The binder covers a patch of uridylate kinase from a Candidatus Woesearchaeota archaeon where helices meet loops rich in glycine and proline, with charged side chains scattered among them. The starting design is a 68-residue minibinder with three helices. All structures and outcomes here are computed, and none was measured in an experiment.

Target: MKIVFSLGGSVIVPGDIDSKFIKDFSNFIKRIAKKYKISIVCGGGSTARKYIASVPQLDDISKHEIAIKATHLNAMLIAKLVKGKFSEEAPEKIAKGINKELIVSGGYKPGWTTDVDATIIAKEAKADLLINVTNVNYVYDSDPKINKGAKKIERIKWDEFLKLPAMQPGPGAHFVFDLEAAKICQKAKIKVVVVGKDIKNIENLIECKKFEGTLIE

Starting binder: MSEAEEEFERQIASLGLLRQRAKFRGDLEEADRVFALARALARDRRPGEVPSEEELDRMLDLLYYEQI

Each trial edits the parent, the best design up to that point, and is compared with it.

What does L17→Q do in the binder's first helix, where the leucine rests against target F175?

Prediction: The modelled interaction is essentially unchanged, and the parent stays. Glutamine still touches target F175, reaches D178 and hydrogen-bonds to the backbone of L179. Binder S14 loses its hydrogen bond to target A173, which may offset the gain.

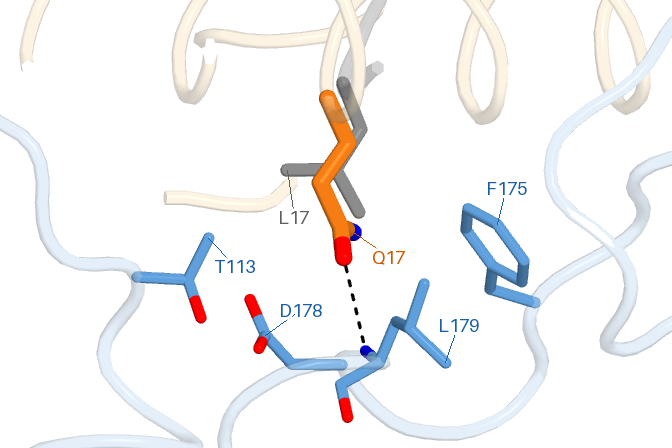
L17→Q beside target F175, D178 and L179, with the old side chain gray, the new one orange and target residues blue. Dashes in these pictures mark polar contacts in a single prediction; the text counts only contacts that most of the models share.

How about L18→R, replacing a leucine that lies against target P169 and F175?

Prediction: Predicted affinity falls sharply. Arginine keeps only the proline contact, and binder Q11 and S14 lose their hydrogen bonds to the target's backbone. A charged side chain probably suits this nonpolar spot poorly and unsettles its neighbors.

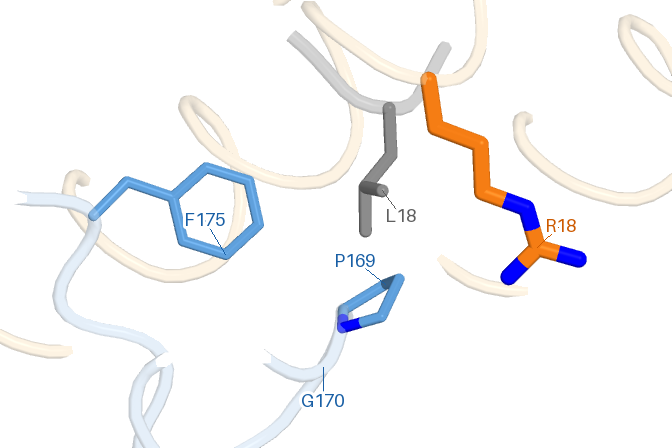
L18→R with target P169, G170 and F175.

What happens with L62→K + E66→K in the third helix? The leucine touches target I52 and A53, while the glutamate lies against target R49 and shares a backbone hydrogen bond with G45.

Prediction: The pair is expected to hurt badly. No reliable binding arrangement emerges, so new contacts cannot be read. Lysines beside a nonpolar patch and an arginine are both plausible culprits.

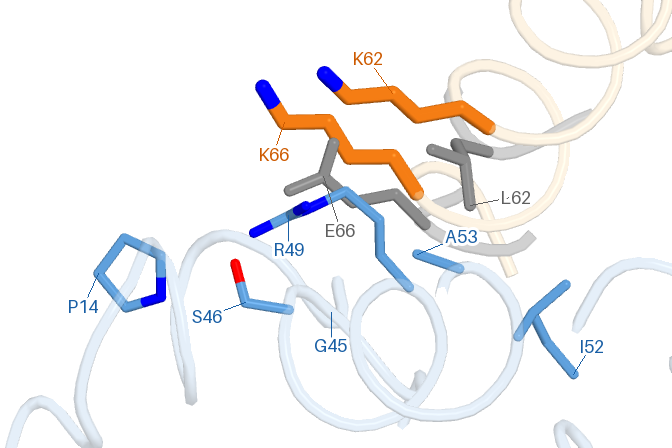
L62→K + E66→K with target G45, R49, I52 and A53.

Does I68→V matter at the binder's last residue, whose backbone hydrogen-bonds to target G44?

Prediction: Predicted affinity holds steady, so isoleucine stays. Valine keeps that bond, which needs no particular side chain, and touches target A67.

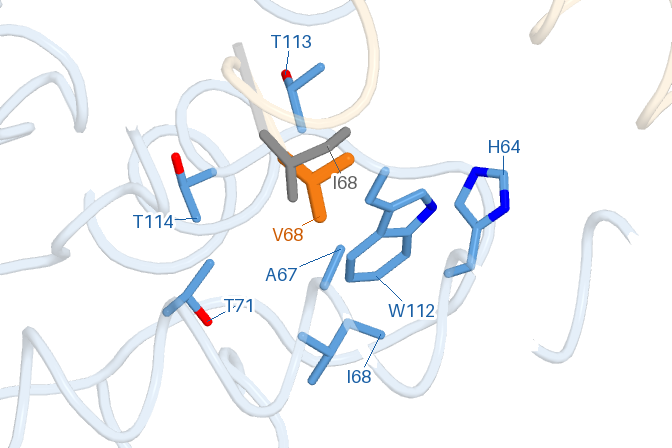
I68→V with target H64, A67 and T113.

What if E66→D shortens the acid that sits against target G45 and R49?

Prediction: The modelled interaction gets weaker. Aspartate still touches target G45 but loses both the backbone hydrogen bond and the R49 contact. Charge alone seems insufficient without glutamate's reach.

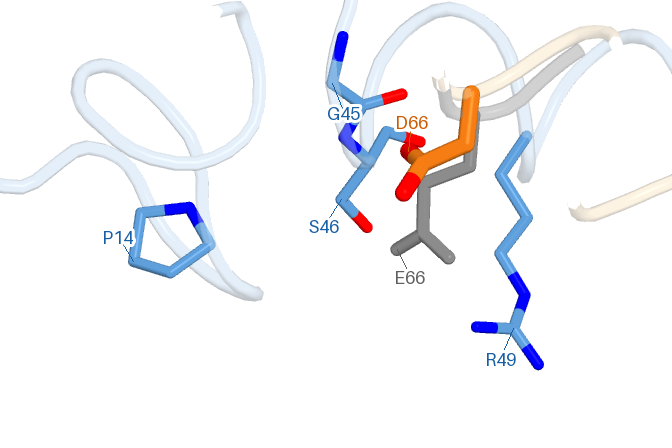
E66→D with target G45, S46 and R49.

What comes of R45→K in the second helix, where the arginine makes no lasting contact with the target?

Prediction: There is no appreciable change in predicted affinity, and the edit is set aside. Lysine carries the same charge and likewise stays clear of the target.

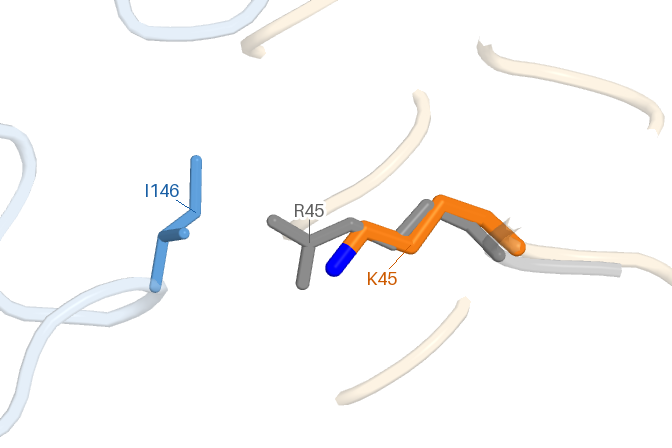
R45→K with target I146.

And Y65→Q? This tyrosine nestles among target I52, K63, H64 and A67 and hydrogen-bonds to the backbone of D60.

Prediction: Predicted affinity is much lower. Glutamine retains only the contact with target I52. The broad ring probably fills this space between helical residues in a way that a slim polar chain cannot.

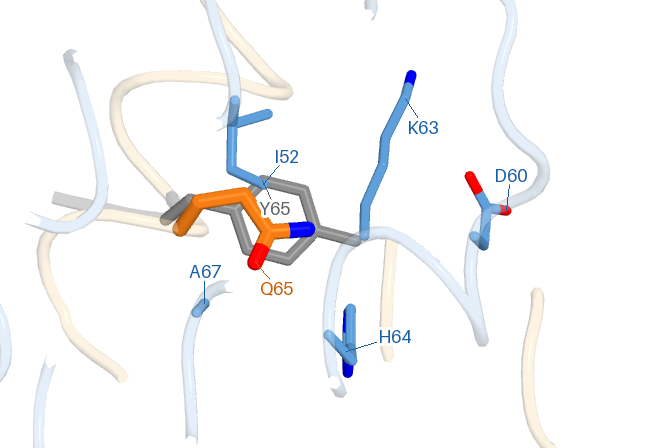
Y65→Q with target I52, D60, K63, H64 and A67.

How does E66→T fare, putting a small neutral residue in place of the glutamate by target G45 and R49?

Prediction: The edit is expected to hurt. Threonine touches target R49 but leaves G45, and binder L62 slips off target I52. As with aspartate, the backbone hydrogen bond goes, suggesting that glutamate helps position this end of the helix.

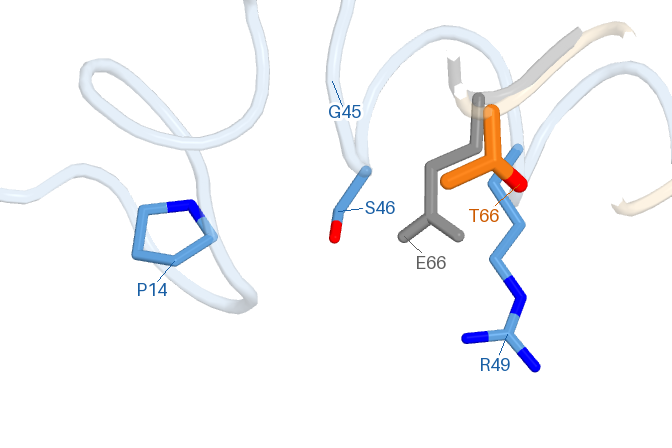
E66→T with target G45, S46 and R49.

What about R45→H + R58→Y? The first arginine stands free of the target, and the second only grazes target A53.

Prediction: The modelled interaction stays about level, and neither edit is kept. Histidine finds no partner, while tyrosine lies against target A53 and P56 and hydrogen-bonds to the A53 backbone. Binder L62 loses target I52, so one contact may simply be traded for another.

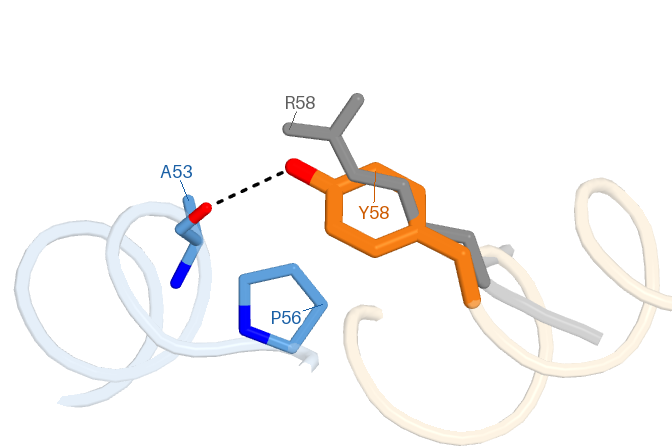
R58→Y with target A53 and P56.

What does A40→I do at a second-helix position with no consistent target contact?

Prediction: Predicted affinity rises, and this design becomes the parent. Isoleucine makes no consistent contact either, but binder E9 gains a salt bridge to target R49 and binder L37 meets target G170, while a few other contacts fade. The larger side chain may adjust how the binder's helices sit, though the contacts do not establish the cause.

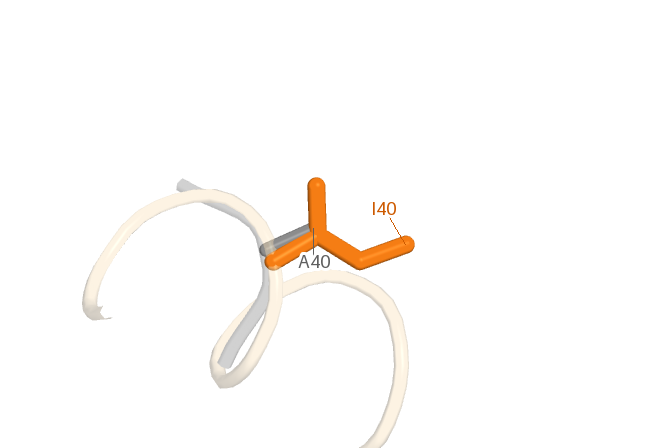
A40→I, with no target residue close enough to be drawn.

How does the new parent take L62→K + Y65→F? The leucine touches target R49, I52 and A53, and the tyrosine sits among target I52, K63, H64 and A67, hydrogen-bonded to D60.

Prediction: The modelled interaction gets far weaker. Phenylalanine keeps the ring contacts without the hydrogen bond, lysine loses target I52, and binder E9's salt bridge disappears. Placing a positive charge next to target R49 is a likely problem, but neither edit was tested alone.

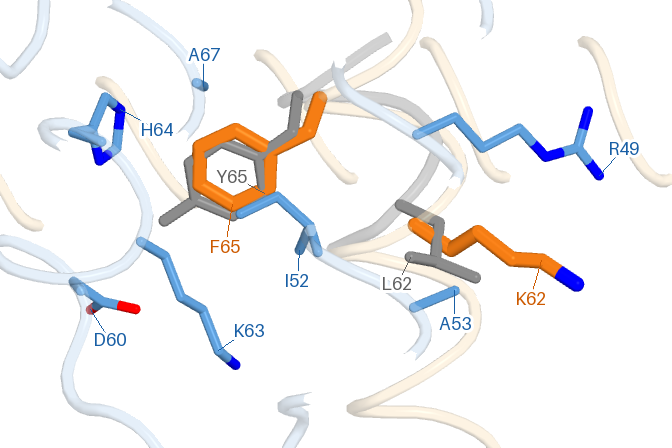
L62→K + Y65→F with target R49, I52, D60 and H64.

What follows from E9→G + Q20→R, where the glutamate pairs with target R49 and the glutamine hydrogen-bonds to target D60?

Prediction: Predicted affinity is lower. Glycine gives up the salt bridge. Arginine forms one with target D60 and touches H64, but binder K23 loses its own bridge to D60. The new pairing may merely replace an old one, while glycine could also loosen the helix.

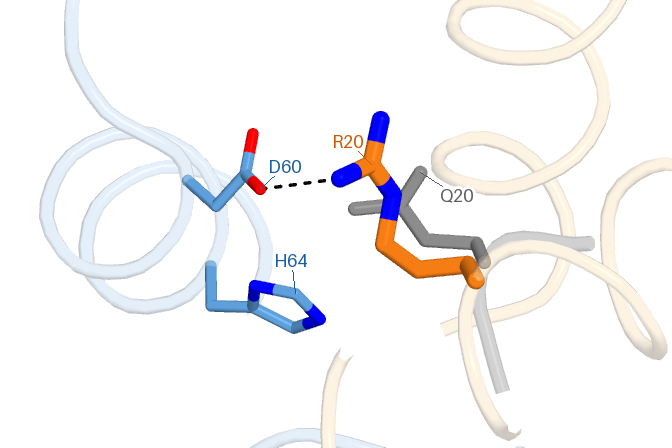
Q20→R with target D60 and H64.

What is the effect of R21→Q + Y65→K? The arginine forms a salt bridge with target D178 and touches E180, and the tyrosine occupies the space by target I52 and H64.

Prediction: Predicted affinity drops steeply, and the binder has no trustworthy placement. Losing the ring was already costly with glutamine at position 65, so this trial cannot show how much R21 contributes.

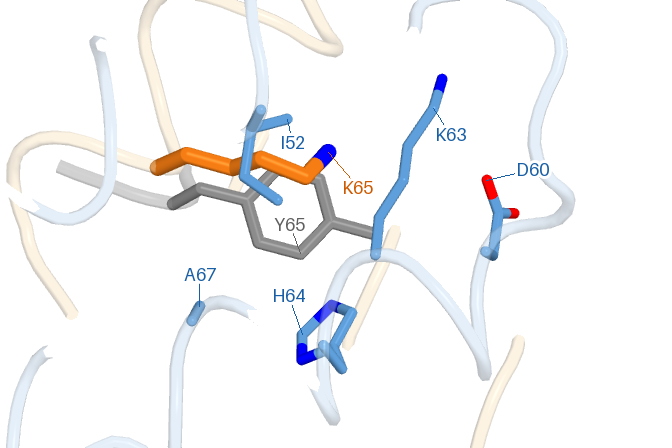
Y65→K with target I52, K63, H64 and A67.

Does D61→E + I68→V shift anything? The aspartate pairs with target K63 close to the like-charged D60, and in this parent the isoleucine touches target H64, A67 and T113 as well as bonding to G44.

Prediction: The pair is expected to make little difference and is not carried forward. Glutamate keeps the salt bridge, and valine keeps the backbone bond and the H64 contact. These conservative swaps apparently preserve what matters.

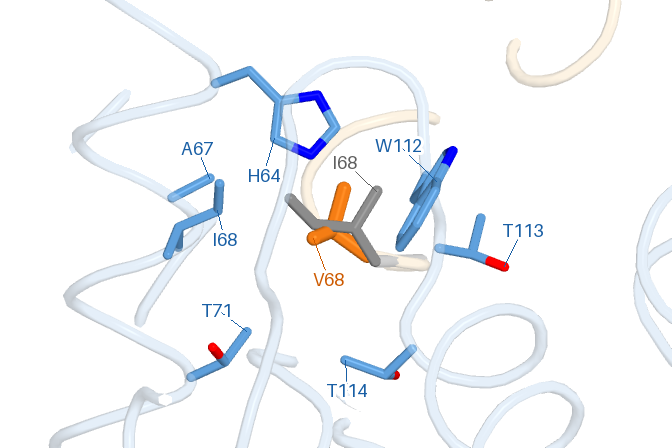
I68→V with target H64, A67 and T113.

What about L17→A + D61→P? The leucine only brushes target T113, F175 and D178, while the aspartate bridges to target K63.

Prediction: Together they are expected to hurt severely. Neither new residue holds on to the target, and binder I68 loses target A67 and T113. Proline may distort the third helix besides removing the salt bridge, though alanine could share the blame.

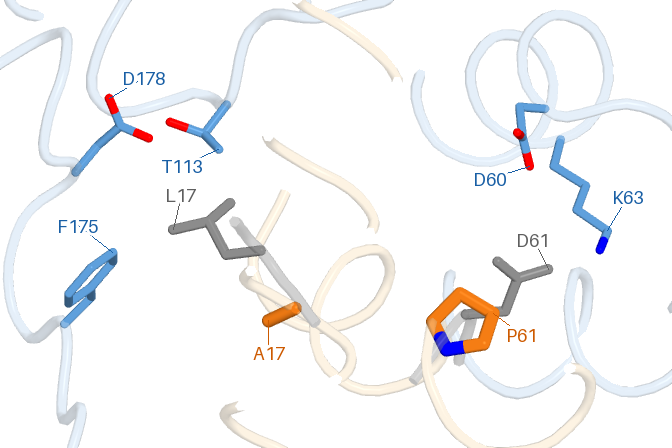
L17→A + D61→P with target D60, K63, F175 and D178.

How does L15→G play out, given that the leucine makes only glancing contact with target G170 and P171?

Prediction: The modelled interaction becomes much weaker. Glycine makes no contact, binder S14 loses its hydrogen bond to target F175, and binder L37 leaves target G170. The leucine probably supports the binder's own structure, which a flexible glycine would undermine.

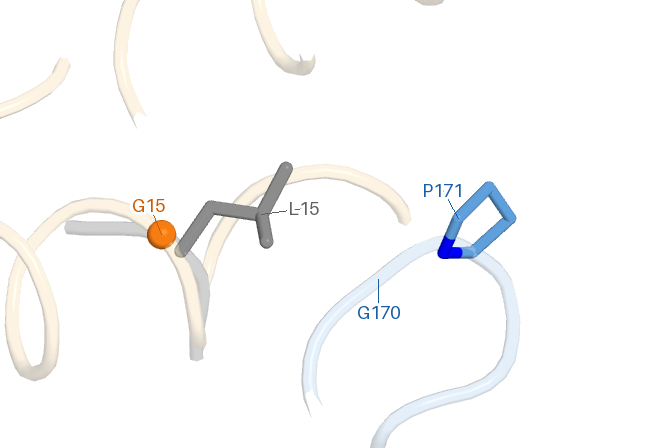
L15→G with target G170 and P171.

What happens with F24→L + L37→D? The phenylalanine spreads across target D60, I61, H64, P110 and G111, and the leucine lies against target G170 and P171.

Prediction: Predicted affinity is higher, and both edits are kept. L24 touches only target P110, while D37 retains the old leucine's contacts. Binder E3 gains a salt bridge to target K145 and binder E7 a hydrogen bond to target H174, although binder K23 and Y65 lose their bonds to target D60. The binder may settle slightly differently, but the contacts do not say which edit is responsible.

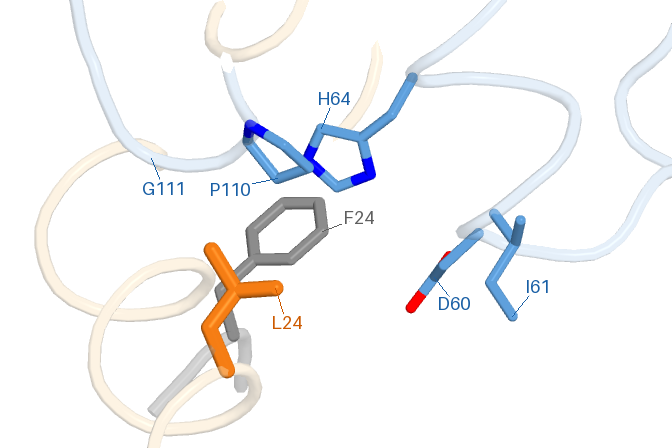
F24→L with target D60, I61, H64, P110 and G111.

The best design overall carries F24→L + L37→D + A40→I. Its predicted affinity is far higher than that of the starting binder, and its interface is modelled with confidence.

Final binder: MSEAEEEFERQIASLGLLRQRAKLRGDLEEADRVFADARILARDRRPGEVPSEEELDRMLDLLYYEQI

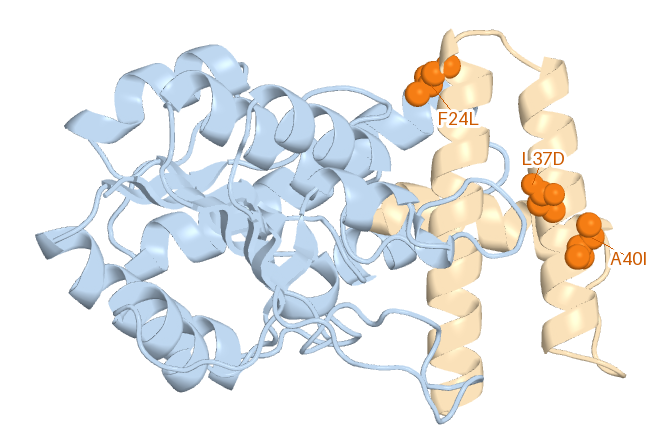
The final complex, with the target pale blue, the binder pale orange and the side chains that differ from the start as orange spheres.

So what does this target want? The predictions favor a nonpolar side chain at binder position 18 against target P169 and F175, leucine at 15, and an aromatic ring at 65 among target I52, K63, H64 and A67. At 66, beside target G45 and R49, they prefer glutamate to aspartate or threonine. They also favor isoleucine at 40, which touches target P171 in the final model, and the combination of leucine at 24 with aspartate at 37.

Less certain, because they were only changed in pairs, are the leucine at 62 and the salt bridges from binder E9, R21 and D61 to target R49, D178 and K63. Positions 17, 45, 58 and 68 tolerate the modest substitutions that left predicted affinity level. The models argue against arginine at 18, glutamine at 65 and glycine at 15, and suggest caution with lysine near target R49 or proline in the third helix.